Changes to a minibinder against the phosphatase SixA

The starting design was an 80-residue helical minibinder, modelled against phosphohistidine phosphatase SixA from Litorivicinus lipolyticus.

Target sequence: MIVLIRHGHAEPGGPDAQRALSDSGRAEVMATAGWLDGLNLDKPRWFSSPYLRAQQTARLLGGVPELVRQVTPDTASSDAEKALSARYAGDTIVCFHQPLLASLVFRWTGDAVAVPTGAGFCLSGDLLAPGWMTLQDTFAP

Starting binder sequence: NKKVKRILKQLEYNFDFAPLEDIMEEIREEENITAKEAYEEVLEALKEEEKKPSKSPELKRRISKFKKFIELQLESAEDW

The predicted pose of the binder on its target:
Amino acid sequence: MIVLIRHGHAEPGGPDAQRALSDSGRAEVMATAGWLDGLNLDKPRWFSSPYLRAQQTARLLGGVPELVRQVTPDTASSDAEKALSARYAGDTIVCFHQPLLASLVFRWTGDAVAVPTGAGFCLSGDLLAPGWMTLQDTFAP
Amino acid sequence: NKKVKRILKQLEYNFDFAPLEDIMEEIREEENITAKEAYEEVLEALKEEEKKPSKSPELKRRISKFKKFIELQLESAEDW
Repeated sequence: MIVLIRHGHAEPGGPDAQRALSDSGRAEVMATAGWLDGLNLDKPRWFSSPYLRAQQTARLLGGVPELVRQVTPDTASSDAEKALSARYAGDTIVCFHQPLLASLVFRWTGDAVAVPTGAGFCLSGDLLAPGWMTLQDTFAP
Repeated sequence: NKKVKRILKQLEYNFDFAPLEDIMEEIREEENITAKEAYEEVLEALKEEEKKPSKSPELKRRISKFKKFIELQLESAEDW
């Protein structure tokens, strides 16, 4: 299974990649942690964009993420798909951004989803490709 | 609009939504605009196309689905 998670709400201002989670963003991520625990993933691999808010989200969820530069907000969905496909082996968790997250869900499953900060999306399938993935569960904190 | 015609062609002939996102990226790059601006431009064009009475029910349904996707993207845009 692959779980896609949008970072929690982040403080405005400063360089975008260095915006940190707000207090409300941390509370969102703690709610999402409860949902994520209920999925009973088997020793998941953790990934995050290099952006601070995504890394903080993964760490609050209990993971030590490997960084993937191809899941930034500006990354084309085809490039993100290639990068994630190279890493998708067993249960996987990715903390990253809009608009890319909803674009990948739409690309793979045809589902149009709302993605508030801290939201999580659990997908099943063997290949990260159109027609091979099914949206199994969602959470909005 | 030439890019909107490409989107309509994909919606007409293809159940796969992946090429639509590729076209969205091309619009963004070629016009040197933000992802938000590209979604806004395409949404307005799809609204105009939806008013036209000659479209098949299936094409109308696919237009509506892509519009809904764009609308949901734009709802989160302030926090991207």

The binder sat mainly on its second and fourth helices. Its F17, F66 and F69 gathered around target F106, while its D22 and R28 formed salt bridges with target R107 and D74, respectively. All structures and effects on binding described here were computed, not measured.

Design 1. When L72I was introduced, the predicted complex was about as tight as before. On the fourth helix, leucine had touched target A112, V113 and A114. Isoleucine lost V113 but kept both alanines, which apparently sufficed. The change was not kept.

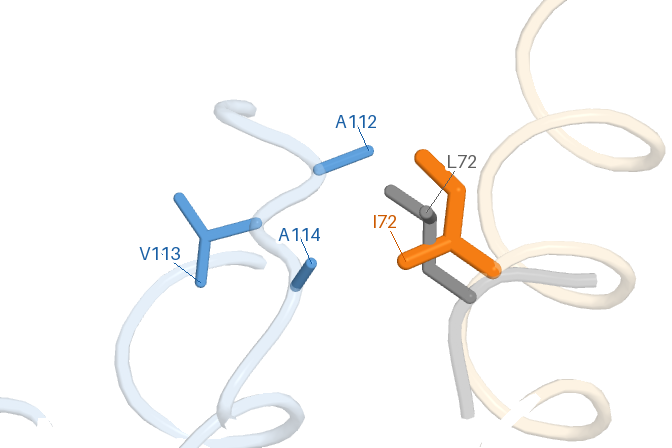
L72I beside target A112, V113 and A114, with the old side chain gray, the new one orange and target residues blue. Each close-up shows one of several predicted models, with close polar atoms joined by dashes; only those that persist from model to model count as bonds in the text.

Design 2. Judged against the starting design, F17I+Q73M had a looser predicted hold and was dropped. On the second helix, I17 kept target F106 and exchanged G110 for R107. On the fourth, M73 replaced hydrogen bonds to target Q98, P99 and S103 with packing against P99, A102 and S103. Binder A18 and D22 also lost their contacts with target R107. Neither change could be blamed alone.

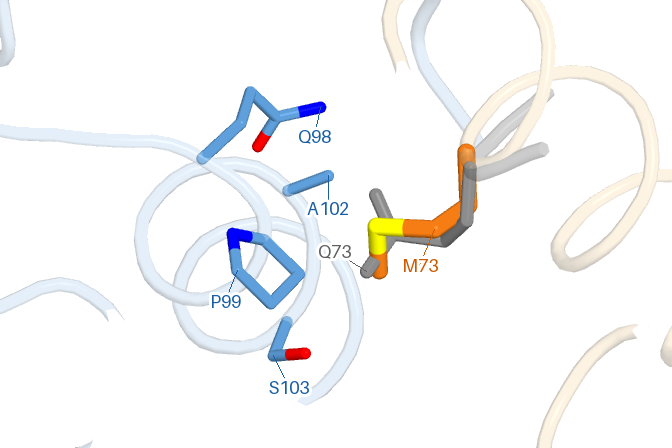
Q73M with target Q98, P99, A102 and S103.

Design 3. Modelling suggested that, with E25D+Q73L, the binder gained affinity. The shorter D25, on the second helix, stayed against target A76 and added hydrogen bonds to the S77 side chain and backbone. L73 gave up glutamine's hydrogen bonds but still lay against target P99, a suitable nonpolar partner. Binder Y39 lost its bond to target S103. Both changes were carried forward, their separate contributions unknown.

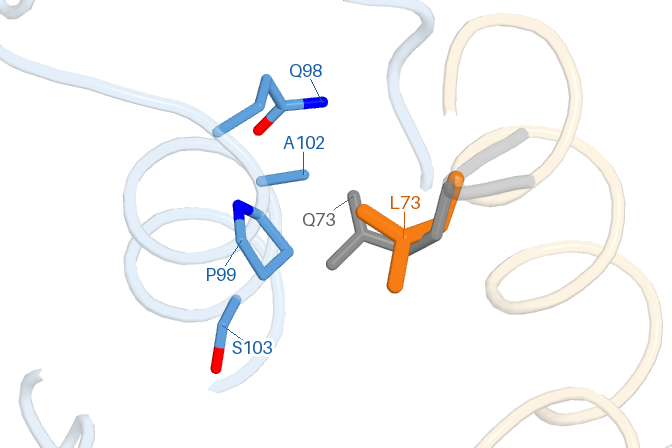
Q73L with target Q98, P99, A102 and S103.

Design 4. For L72M, computed binding was essentially level with the best design so far. Methionine covered target A112, V113 and A114 as leucine had, suggesting that this patch accepted several similarly sized hydrophobic side chains. Leucine stayed.

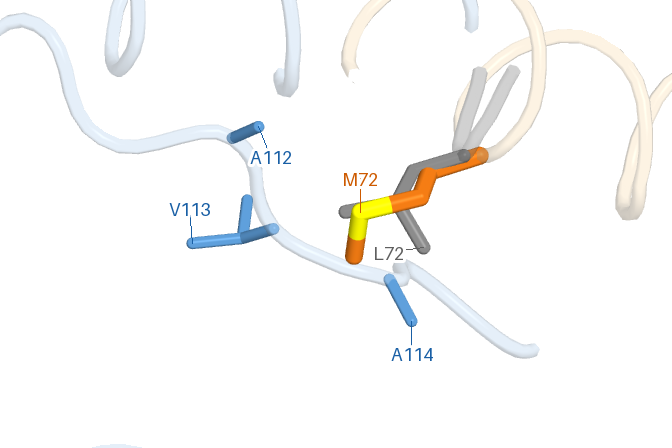
L72M beside target A112, V113 and A114.

Design 5. Put simply, A18Y was predicted to make the binder stick less tightly. Alanine on the second helix had rested against target R107, whereas tyrosine touched P130 instead. The ring may have been too large to sit in alanine's place, and it was not kept.

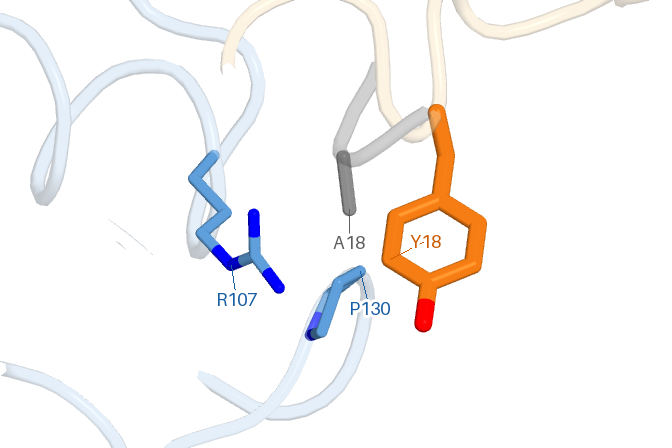
A18Y with target R107 and P130.

Design 6. With R28W, the modelled complex was weaker. Arginine on the second helix had donated a hydrogen bond to the backbone of target D74, while tryptophan only leaned against that residue. A positive donor probably suited this acidic loop better than an aromatic ring, and R28 remained.

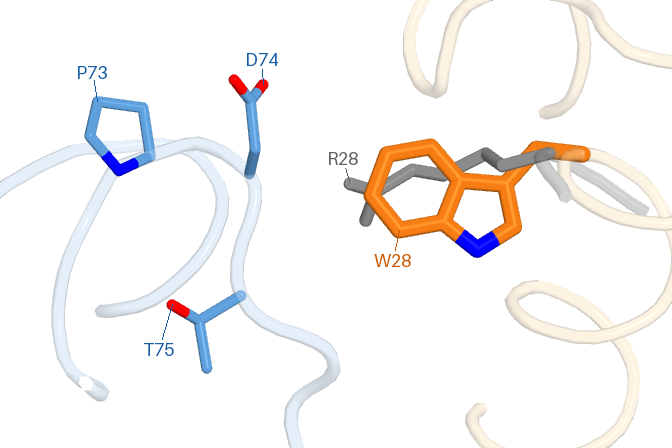
R28W beside target P73, D74 and T75.

Design 7. Against the best design so far, A18K+S76T had a far looser predicted hold and was set aside. K18 put a positive charge next to target R107, and binder K65 lost its bond to the target G110 backbone. On the fourth helix, T76 only grazed target R6, Q98 and V115, as serine had. Charge repulsion was a plausible cause, although A18K was not tested alone.

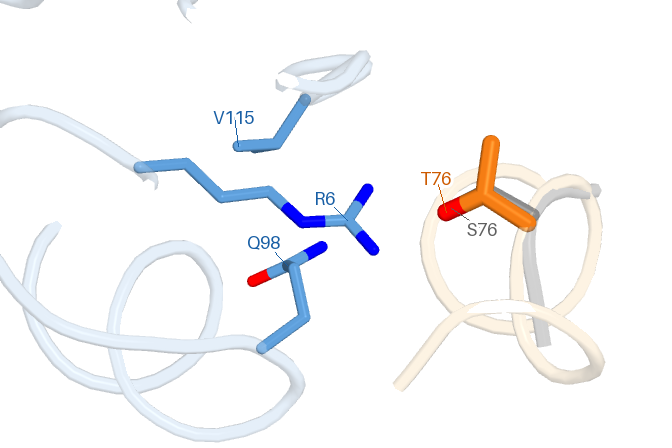
S76T with target R6, Q98 and V115.

Design 8. Modelling indicated that the binder gained affinity with A35K. Alanine on the third helix had scarcely reached target P99. Lysine lay against target D74 and P99 and hydrogen-bonded to the backbones of P73 and T75, its length apparently bringing the amine within reach of the loop's carbonyls. Binder Y39 also regained its bond to target S103. The change was carried forward.

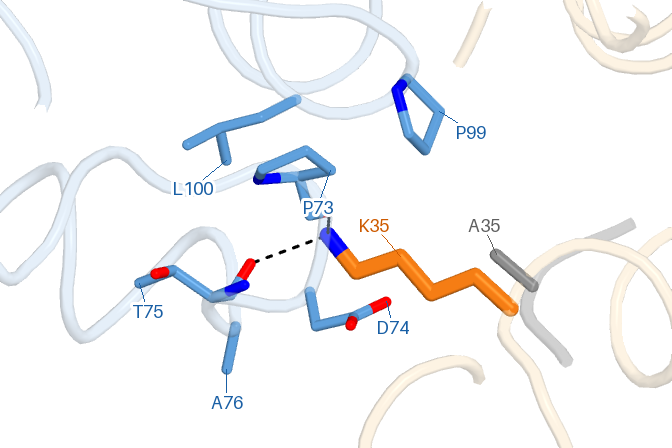
A35K with target P73, D74, T75, A76, P99 and L100.

Design 9. The computed effect of L72G was a large decrease in binding. Leucine had covered target A112 and V113, but glycine merely brushed V113 and A114, and binder A18 lost contact with target R107. Removing the side chain probably cost hydrophobic burial and may have loosened the helix. L72 was retained.

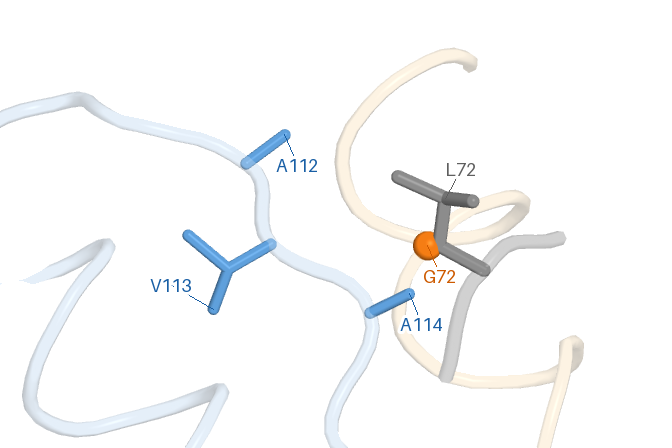
L72G beside target A112, V113 and A114.

Design 10. D16E+E21R was predicted to make the binder stick much less tightly. Loop residue 16 still touched target P130. On the second helix, R21 traded a hydrogen bond to target S103 for bonds to S77 and the T75 backbone, plus contact with L100. Meanwhile, the binder's D22 salt bridge and its R28 and K35 bonds to target D74 and T75 disappeared. Arginine may have competed with these positive neighbours, though its effect was not isolated. Both changes were dropped.

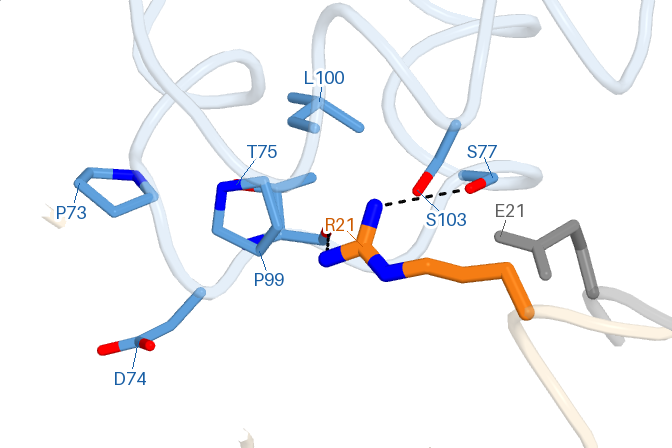
E21R with target P73, D74, T75, S77, P99, L100 and S103.

Design 11. When Y39Q+F69L was introduced, the predicted complex was much weaker. On the third helix, Q39 lost tyrosine's hydrogen bond to target S103 and hardly reached P99. On the fourth, L69 kept target A102 and F106 but no longer touched S103. The smaller side chains may have left this surface poorly covered. Either could have been responsible, and neither was kept.

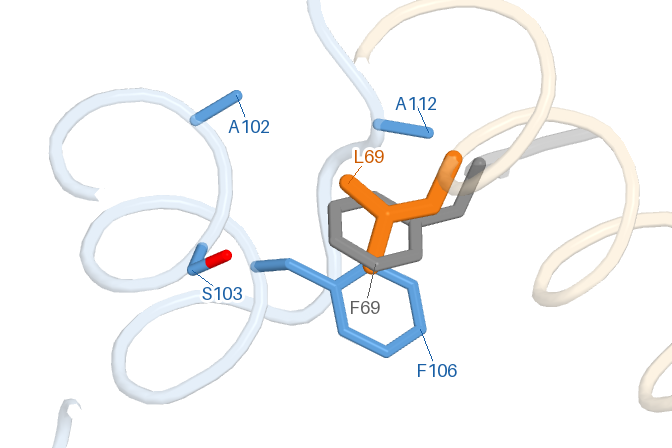
F69L with target A102, S103, F106 and A112.

Design 12. Compared with the best design so far, L73E had a far looser modelled hold and was discarded. Glutamate kept the contact with target P99 and added hydrogen bonds to Q98 and S103, while binder A18 and R28 each lost a bond. The new bonds probably could not repay the cost of taking a charge out of water.

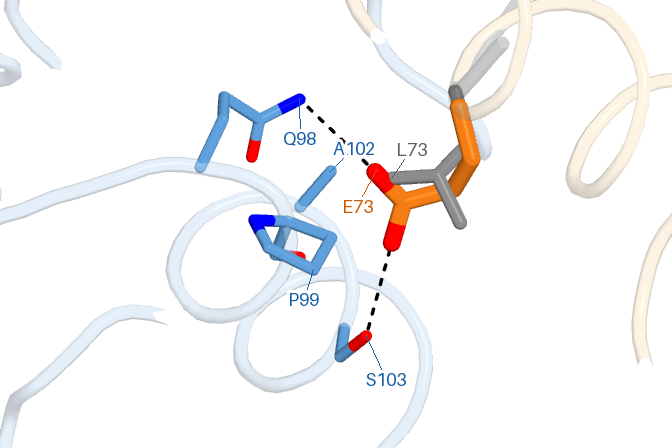
L73E with target Q98, P99, A102 and S103.

Design 13. Modelling suggested that the binder lost affinity with K35R. Arginine bonded to the backbones of target D74 and T75 rather than P73 and T75. Binder R28 lost its own bond to D74, and binder D79 lost a salt bridge to target R19. With charge unchanged, lysine's smaller tip seemed the better fit, and it stayed.

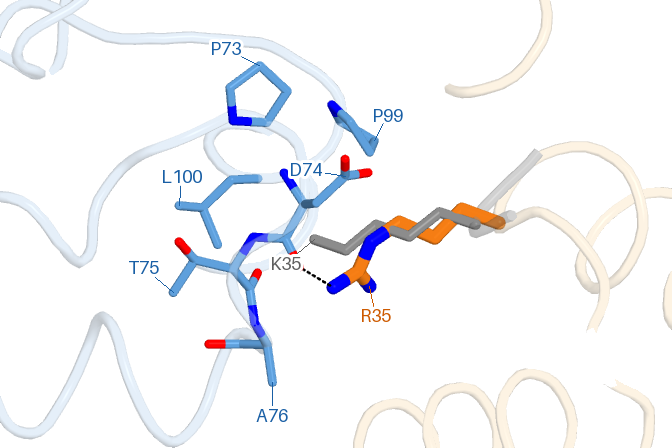
K35R with target P73, D74, T75, A76, P99 and L100.

Design 14. For E21L, computed binding increased. Glutamate had hydrogen-bonded to target S103, whereas leucine nestled against S103, F106 and R107. Enlarging the hydrophobic cluster around target F106 apparently outweighed the loss of that bond and of those from binder A18 and Y39. The change was carried forward.

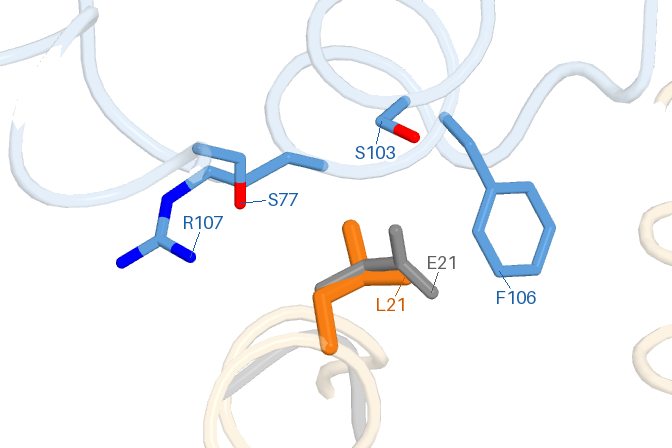
E21L with target S77, S103, F106 and R107.

Design 15. P19K+N32G was predicted to leave the binder sticking much as before. Neither position 19 on the second helix nor position 32 in a loop made lasting contact with the target, before or after, which fitted the neutral result. The pair was not adopted.

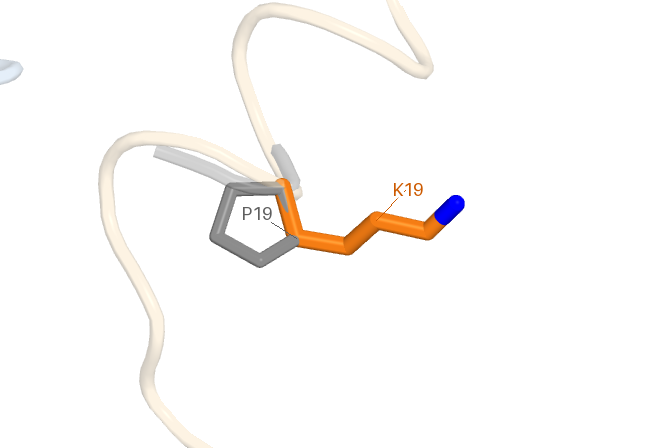
P19K, with no target residue near enough to be drawn.

Design 16. With F17P+A38I, the modelled complex was tighter. P17 touched target F106 as phenylalanine had, and position 38 on the third helix still had no stable target contact. Binder F15 and F69 gained contacts with target F106 and A112, respectively, while binder D16 and K65 lost theirs with P130 and G110. Proline may have steadied the start of its helix, or isoleucine the binder's fold, but the contacts did not settle the cause. Both changes were carried forward.

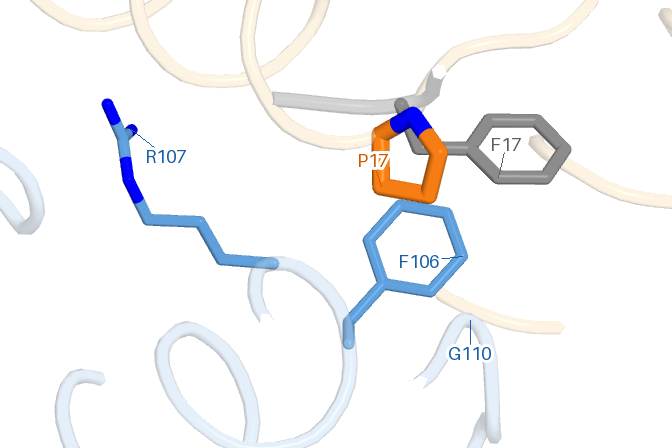
F17P with target F106, R107 and G110.

Design 17. Judged against the best design so far, L73K had a far looser predicted hold. Lysine still touched target P99 and added hydrogen bonds to its backbone and to S103. As with glutamate here, burying a charge was the likely cost. L73 remained.

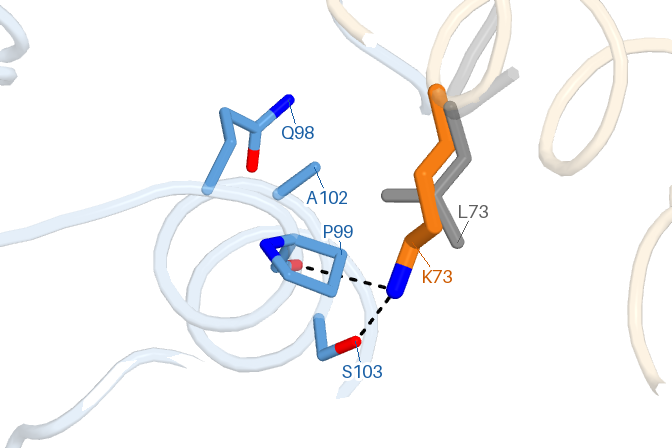
L73K with target Q98, P99, A102 and S103.

Design 18. Modelling suggested that the binder lost much of its affinity with L21K+L72A. The changes removed one leucine from target S103, F106 and R107 and another from A112 and V113. The binder could not be placed reliably, so its new contacts were unknown and lost hydrophobic packing was only a possible explanation. Neither change was kept.

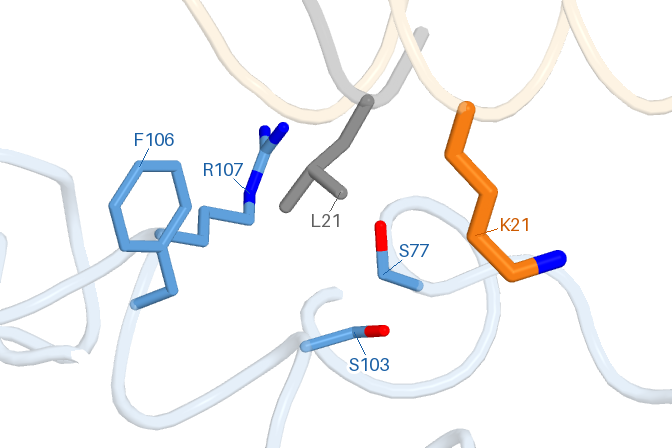
L21K with target S77, S103, F106 and R107.

The best design overall was design 16, which carried F17P+E21L+E25D+A35K+A38I+Q73L. Its predicted binding was far better than that of the starting design, and its interface was modelled with confidence.

Final binder sequence: NKKVKRILKQLEYNFDPAPLLDIMDEIREEENITKKEIYEEVLEALKEEEKKPSKSPELKRRISKFKKFIELLLESAEDW

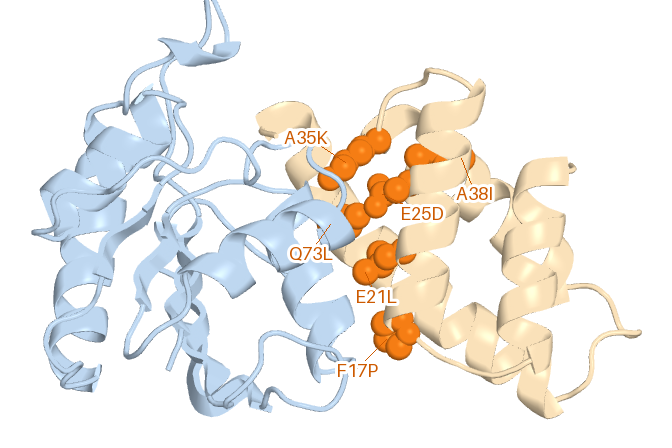
The whole final complex, with the target pale blue, the binder pale orange and side chains that differ from the start as orange spheres.

For this target, the predictions favored a hydrophobic centre. Binder F15, P17, L21, F66 and F69 surrounded target F106, and binder L73 and W80 lay against target P99. Position 72 needed a substantial nonpolar side chain beside target A112, with leucine, isoleucine and methionine all serving.

Around that centre, they favored polar groups of suitable reach: lysine at binder position 35 and arginine at 28 for the target backbone from P73 to T75. The best design also placed binder D25 by target S77, and an acidic D22 and a small A18 by target R107, although neither aspartate was tested alone.

They disfavored either charge at binder position 73, glycine at 72, tyrosine at 18, tryptophan at 28 and arginine at 35. Positive residues at 18 or 21 and the loss of the aromatics at 39 and 69 also fared poorly, though these were seen only in paired changes. Extra hydrogen bonds did not improve predicted binding when they came with a charge in the nonpolar centre or cost the binder its R28 bond to the target loop.